Side-chain substitutions in a nanobody against a thioredoxin family protein

The target was a thioredoxin family protein from Actinomycetota, possibly one domain of a longer chain.

Target sequence: MHEVTKDNFRELVSEGTTLVDMWGPDCTTCLALMPDVERIAEEKQDVKVVTLEAPKARRLCMELKVMGLPAFLLFRDGEEVSRLAGPSLSAPALQEWLDENLKEVS

Its site comprised a helical stretch (A54, P55, R58, R59, C61, M62) and loop residues (K65, V66, M67, G68, L69, P87), placing positive charges beside a hydrophobic patch. The binder was a nanobody, numbered sequentially along its chain rather than by an antibody convention.

Starting nanobody: QVQLQESGGGLVQAGGSLRLSCKASGIILSRLITTWYRQAPGKERELVALIEDEGDTFTVDSVKGRFTISRDNVQNTVYLEMNNLKPEDTAVYYCNAQLWFGTEQYWGQGTQVTVSS

In silico complex, binder last:
């Protein structure tokens, strides 16, 4: 999985389908989901999976309207097409949301 | 007990101005992100502007240059100055407070803004 920053984020999401995992070191749910995000990255060859450490990119987070974690944003050709966020996200919910949104791409 | 109370809404002619207030009790807004959202009938609630704990602000493009968010730390109140109002600004405006990257949010009851043509 690629770690992105505020400086390269827009370029990295500009082409294709990108799943952005927004996380922070104090977000226990984010850390608990990381193995599942790694599995998704390995299994889904048609989706680029990147991580963004949100506390290091507060201005970008404001532009993306991300004030809480965990948050997952799905980009298609540089445009956000869906997001999943909330304090009680589970791995099954993440998988289901992603599968539903990828049906429209394939 | 945490409470956010919005005020300052009302009916105004297009081109007019209003100042919304969000007064907090039970929490200190200078330690939080305070966000104004709005919801027009039949539409989803949308973010309008926010001010974070260090005083940096963000305003969405559709209201940039017309709306200004600010905070008075002594009064524990966040304001939304709305100028050059348009009919499309008609909505219920809600105040929200949360920690950066936190899980708990506090919401006000909302204040109606109506802009007539």
């Amino acid at each position: 999985m690629h770690e992105v920053t505020k400086d390269n984020f827009r370029e990295l999401v500009s082409e294709g389908t990108t799943l952005v995992d927004m996380w922070g070191p104090d977000c226990t749910t984010c850390l608990a989901l990381m193995p599942d995000v790694e599995r998704i990255a390995e299994e889904k060859q048609d989706v680029k999976v990147v991580t963004l450490e949100a506390p290091k990119a507060r201005r970008l987070c404001m532009e993306l309207k991300v004030m809480g974690l965990p948050a997952f944003l799905l980009f298609r050709d540089g445009e956000e097409v869906s997001r999943l966020a909330g304090p009680s996200l589970s791995a099954p919910a993440l998988q289901e949301w992603l599968d539903e949104n990828l049906k429209e791409v394939s | 007990q945490v409470q956010l109370q919005e005020s300052g809404g009302g009916l105004v002619q297009a081109g007019g101005s209003l100042r919304l207030s969000c007064k907090a009790s039970g929490i200190i807004l200078s330690r939080l992100i305070t966000t104004w959202y709005r919801q027009a009938p039949g539409k989803e609630r949308e973010l309008v502007a926010l001010i974070e704990d260090e005083g940096d602000t963000f305003t969405v493009d559709s209201v940039k240059g017309r709306f200004t968010i600010s905070r008075d730390n002594v009064q524990n109140t966040v304001y939304l100055e709305m100028n050059n109002l348009k009919p499309e600004d008609t909505a219920v405006y809600y105040c929200n407070a949360q920690l950066w990257f936190g899980t708990e949010q506090y919401w006000g009851q909302g204040t109606q803004v109506t802009v007539s043509s």

All structures and binding changes described here were computed, not measured. Each mutant was compared with its parent, the best design up to that point.

1. Due to D53N and F101I, the predicted interaction was severely undermined, and no reliable pose emerged. Binder D53 in CDR2 had formed a salt bridge with target R58. F101 in CDR3 had rested against target A54, P55, R58, C61 and L69, with a backbone hydrogen bond to M67. Losing either the charge or the broad ring could have been responsible. The starting design remained the parent.

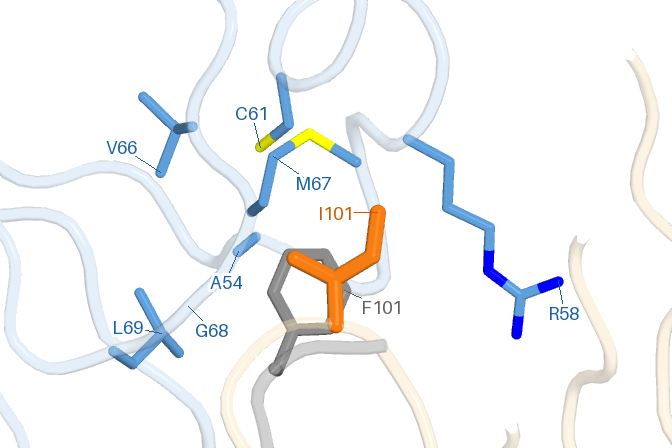
F101I near target A54, R58, C61, M67 and L69, with the old side chain gray, the new one orange and target residues blue. Dashes in these pictures mark polar contacts in a single prediction; the text counts only contacts that most of the models share.

2. Our model suggested that F58M with Q98R enhanced recognition of the target. At binder position 58 in CDR2, methionine kept the contact with target M62 and exchanged E63 for K65. In CDR3, Q98 had hydrogen-bonded to the backbone of target M67, whereas arginine packed against that residue. Both long, flexible side chains may have fitted the target's methionines well, but their contributions could not be separated. Both were carried forward.

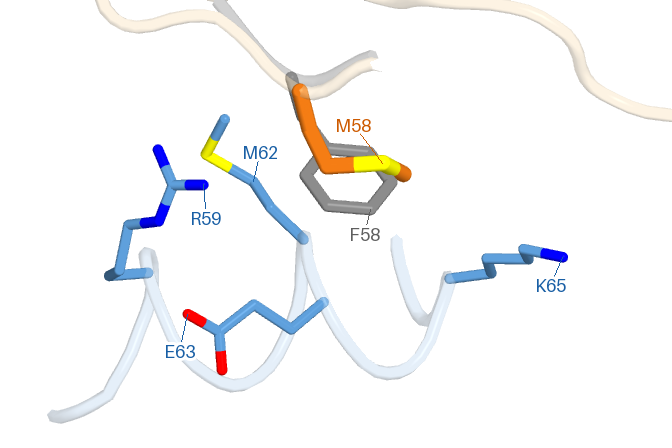
F58M beside target R59, M62, E63 and K65.

3. W100L made predicted binding far weaker. The CDR3 tryptophan had spanned target R58, M62 and M67, and with leucine no dependable complex was found. Since leucine is also hydrophobic, the indole's size and flat face probably mattered: such a ring can lie against both methionine and arginine. The parent was kept.

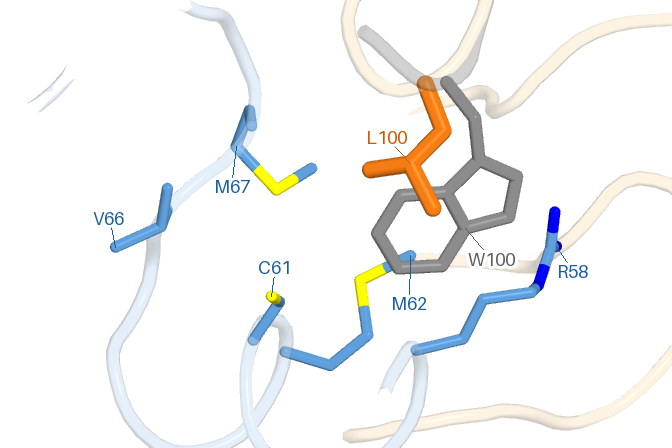
W100L among target R58, C61, M62 and M67.

4. Adding L50I and M58D was expected to weaken binding greatly, and the mutant could not be placed with confidence. In CDR2, L50 had touched target M62 and M67, and M58 had touched target M62 and K65. Isoleucine moved a branch closer to the backbone, while aspartate brought charge to a largely nonpolar contact. Either might have spoiled the fit, and neither was retained.

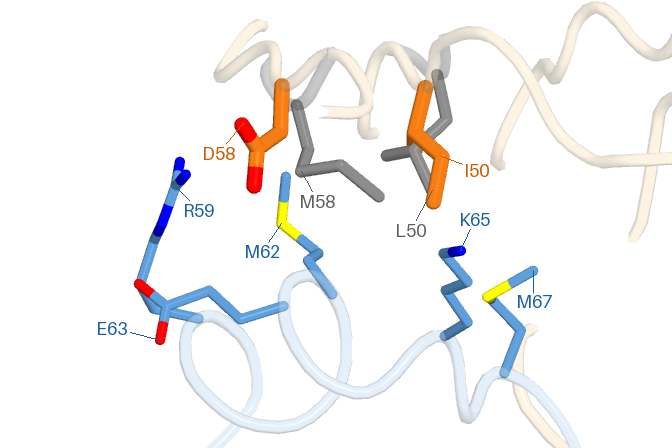
M58D and L50I, laid onto the earlier design's pose, near target M62, K65 and M67.

5. The R98K mutant was predicted to bind far more weakly than the parent. Lysine hydrogen-bonded to the backbone of target M67 instead of packing against the residue. Binder W100 gained a contact with target C61, but framework L47 lost target K65 and F101 lost its packing on M67. Positive charge alone was apparently insufficient at position 98, and arginine stayed.

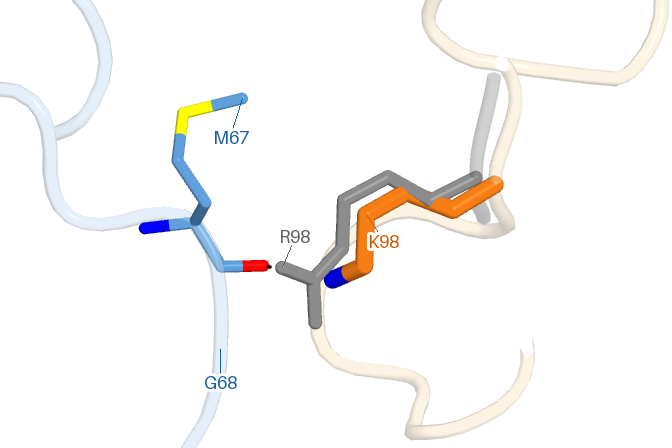
R98K next to target M67 and G68.

6. Incorporating E54D and R98K sharply reduced predicted affinity, leaving no credible pose. Binder E54 in CDR2 had only grazed target R58 in the parent, while R98 had lain against target M67. Because R98K was already damaging alone, this mutant revealed little about the shorter acid. It was discarded.

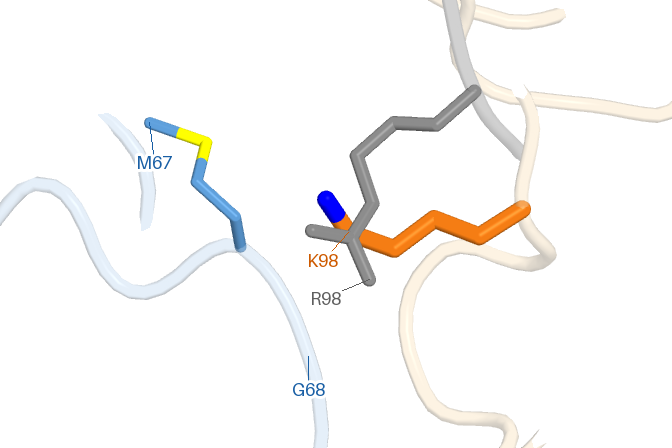
R98K with target M67 and G68.

7. Due to T35R and G102P, the modelled interaction was badly undermined, and its geometry became uncertain. Binder T35 in CDR1 had lain at the fringe of target M67, and G102 in CDR3 had brushed target M67 and G68. Arginine may have crowded the interface, or proline may have restricted the backbone next to F101. The parent was unchanged.

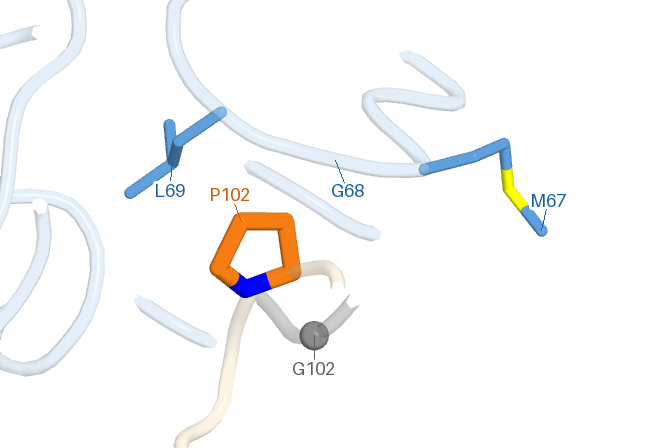
G102P near target M67, G68 and L69.

8. Our model suggested that D53N with R98N greatly hindered recognition, and it offered no reliable pose. The first substitution removed a charge paired with target R58, and the second shortened the side chain that had reached target M67. D53N had now appeared in two unfavorable mutants, but never alone, so its own cost was unknown. Neither substitution was kept.

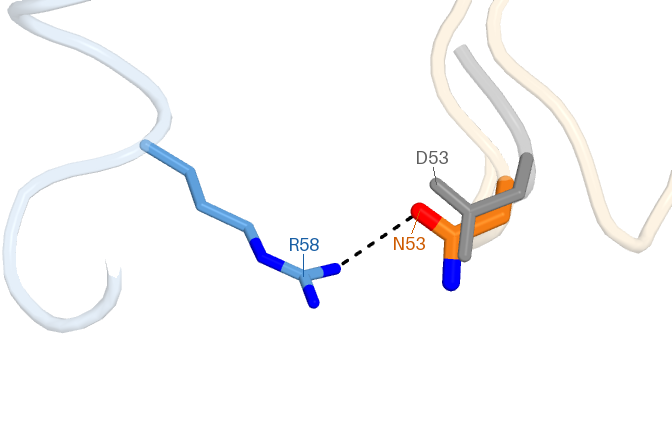
D53N beside target R58.

9. L99K made predicted binding stronger. This CDR3 position made only glancing contact with target M67, as either leucine or lysine, so the contacts did not explain the gain. Lysine may simply have suited a solvent-facing position better. The mutant became the parent.

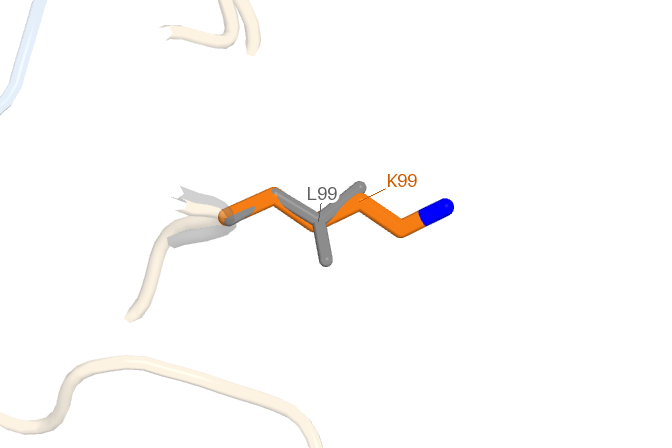
L99K, with no target residue close enough to be drawn.

10. Adding E54D alone was expected to make binding far weaker, and no trustworthy pose was obtained. The slight contact between binder E54 and target R58 hardly accounted for so large an effect. Aspartate kept the charge but was one methylene shorter, which may have altered its reach or the shape of CDR2. Glutamate was retained.

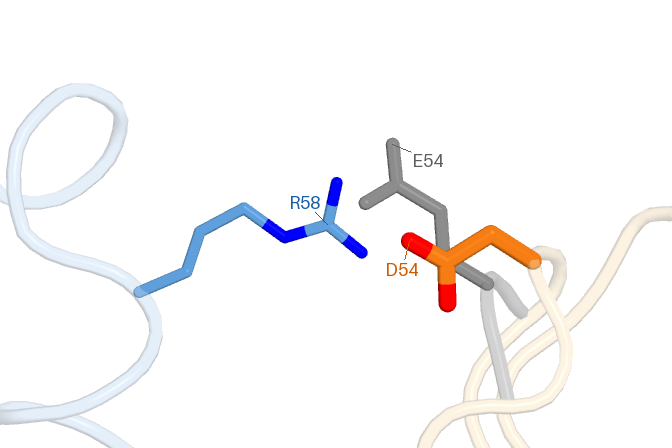
E54D beside target R58.

11. The T57I mutant was predicted to bind about as well as the parent. This CDR2 residue hydrogen-bonded to target R59 through its backbone, and did so equally with isoleucine. That probably explained why the threonine hydroxyl was dispensable. The substitution was not adopted at this step.

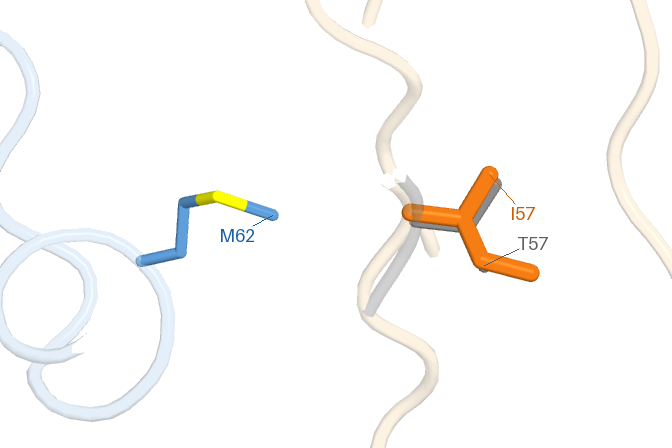
T57I near target M62.

12. Incorporating E52D together with T57I boosted predicted affinity. In CDR2, D52 preserved the salt bridge to target R58 and the packing on M62, and I57 kept its backbone bond to target R59. Binder E54 gained a salt bridge to R58 and W100 reached target C61, although binder D56 lost its salt bridge to R59. As T57I alone had been neutral, the shorter acid probably drove the gain, perhaps by letting the loop settle around R58. Both were carried forward.

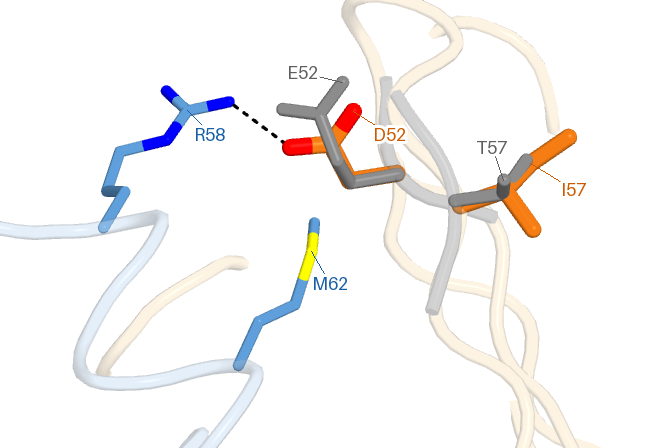
E52D and T57I with target R58 and M62.

13. Due to I33L and M58N, the predicted interaction was undermined. L33 in CDR1 still packed on target M67, and binder N58 kept its contact with target M62 while adding a hydrogen bond to its backbone. However, binder L50 lost target M67, D56 lost M62, and I57 lost its bond to R59. The new hydrogen bond apparently did not repay these losses, and the parent stood.

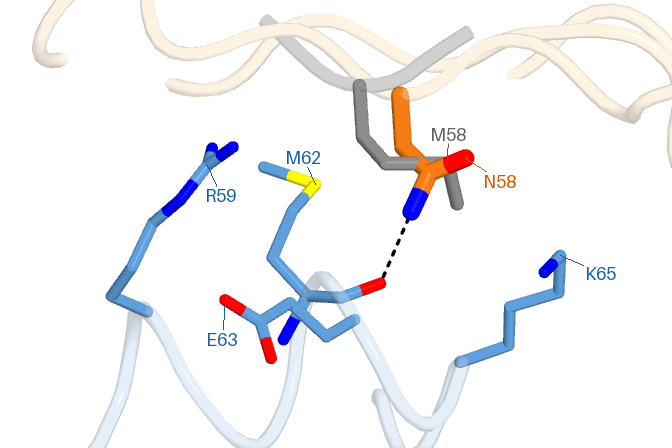
M58N beside target R59, M62, E63 and K65.

14. Our model suggested that T35Y with W100D severely hindered recognition, with no convincing placement of the binder. W100 had covered target R58, C61, M62 and M67, a surface that a small, charged aspartate was poorly suited to bury. Tyrosine also added bulk where binder T35 had scarcely met M67. Both were rejected.

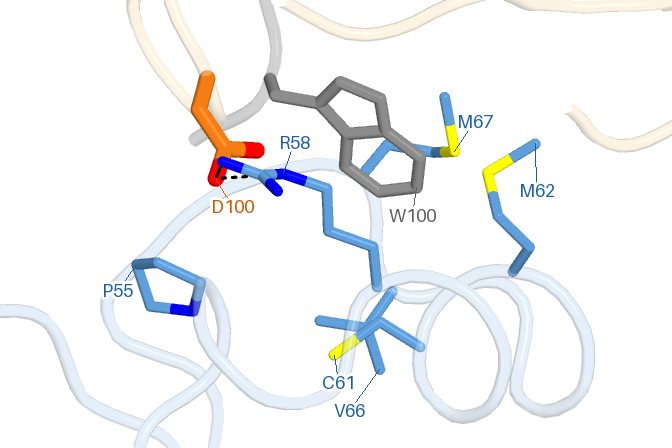
W100D among target R58, C61, M62 and M67.

15. W100L with F101L made predicted binding far weaker. L100 held target R58 and M67 but lost C61 and M62. L101 kept the backbone bond to M67 and touched A54, P55, G68 and L69, but no longer packed on R58, C61 or M67. Binder R98 gained a bond to the M67 backbone, while binder I33, E54 and D56 lost contacts. The leucines seemed too small to replace the rings, which were retained.

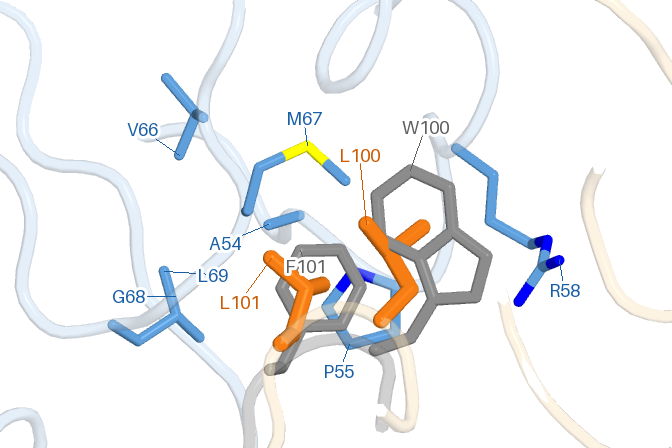
F101L and W100L against target A54, P55, R58, M67 and L69.

16. Adding F101R and G102F was expected to weaken binding greatly, and no reliable pose resulted. Arginine put a positive charge where F101 had occupied a mostly nonpolar pocket bordered by target R58. Phenylalanine added a ring where glycine had skimmed target M67 and G68. Repulsion and crowding were both plausible, and the parent was kept.

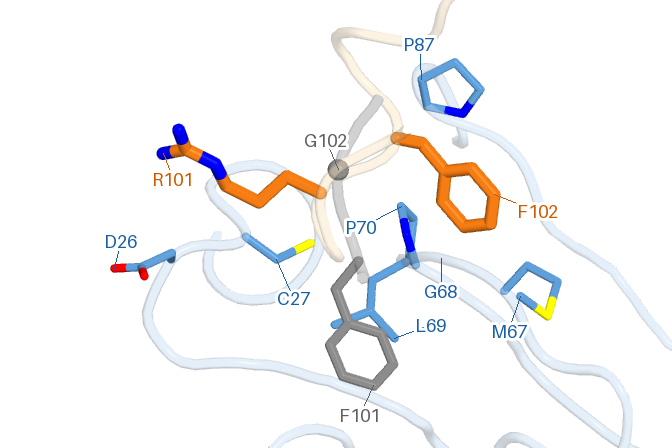
F101R and G102F near target M67, G68, L69 and P87.

17. The D52N and W100G mutant was predicted to bind far more weakly than the parent, and its pose was uncertain. Asparagine removed a charge paired with target R58, while glycine removed the whole side chain covering R58, C61, M62 and M67. Given the result for W100L alone, the missing indole could have sufficed. Neither was retained.

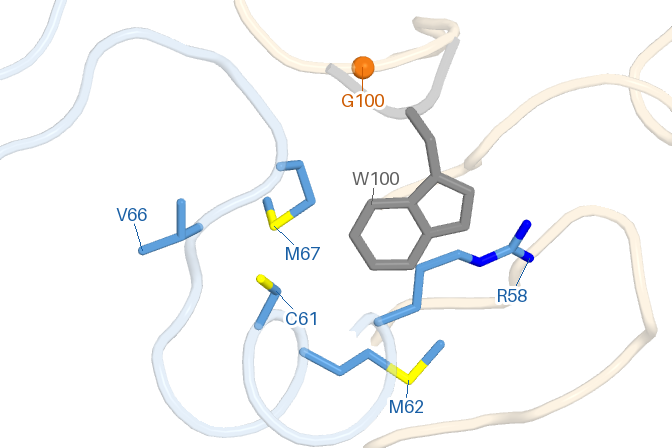
W100G, laid onto the earlier design's pose, near target R58, C61, M62 and M67.

18. Incorporating I33P and F101L greatly reduced predicted affinity. Binder P33 scarcely reached target M67, and L101 again kept its backbone bond while losing packing on target R58, C61 and M67. Binder W100 gained target P55 and a bond to the V66 backbone, but L47 lost target K65, and D52 and D56 lost M62. Thinner hydrophobic coverage was the likely cause, and the mutant was dropped.

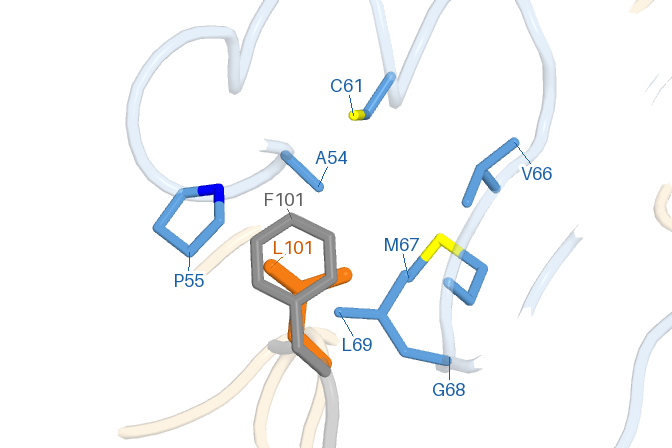
F101L among target A54, P55, C61, M67 and L69.

19. Due to D52Q and W100E, the modelled interaction was severely undermined. Binder Q52 still touched target M62 but lost the salt bridge to R58. E100 formed its own salt bridge to R58, yet gave up C61, M62 and M67, and binder D56 and F101 also lost packing. An ion pair at position 100 apparently could not compensate, and the parent was retained.

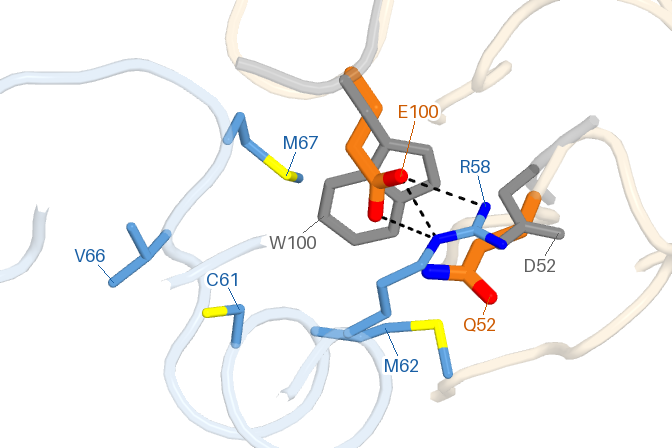
W100E and D52Q near target R58, C61, M62 and M67.

The best design was mutant 12, which carried E52D, T57I, F58M, Q98R and L99K. It had a confidently modelled interface and was predicted to bind far better than the starting nanobody.

Final nanobody: QVQLQESGGGLVQAGGSLRLSCKASGIILSRLITTWYRQAPGKERELVALIDDEGDIMTVDSVKGRFTISRDNVQNTVYLEMNNLKPEDTAVYYCNARKWFGTEQYWGQGTQVTVSS

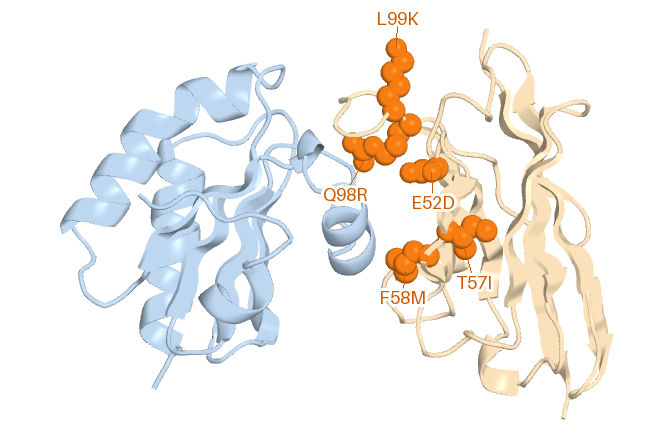
The final complex, with the target pale blue, the binder pale orange and side chains that differ from the start as orange spheres.

The predictions favored an aromatic core flanked by acids. Binder W100 and F101 covered the target's patch around C61, M62, M67 and L69, and every mutant that replaced either ring fared far worse, although only W100L was tested alone. Binder I33, L50, M58 and R98 completed the packing around the two methionines, with arginine clearly preferred to lysine at 98. Target R58 was best met by binder D52, D53 and E54, where length mattered as well as charge: the shorter acid was favored at 52 and the longer at 54. Binder position 57 bonded through its backbone and accepted threonine or isoleucine, while lysine was preferred to leucine at 99.

The predictions argued against shrinking or charging the aromatic pair, and against trading hydrophobic coverage for an isolated hydrogen bond or salt bridge. On weaker evidence, from paired substitutions only, they also disfavored neutralizing the CDR2 acids, placing short polar residues at binder position 58, and adding bulk or rigidity at binder positions 35 and 102.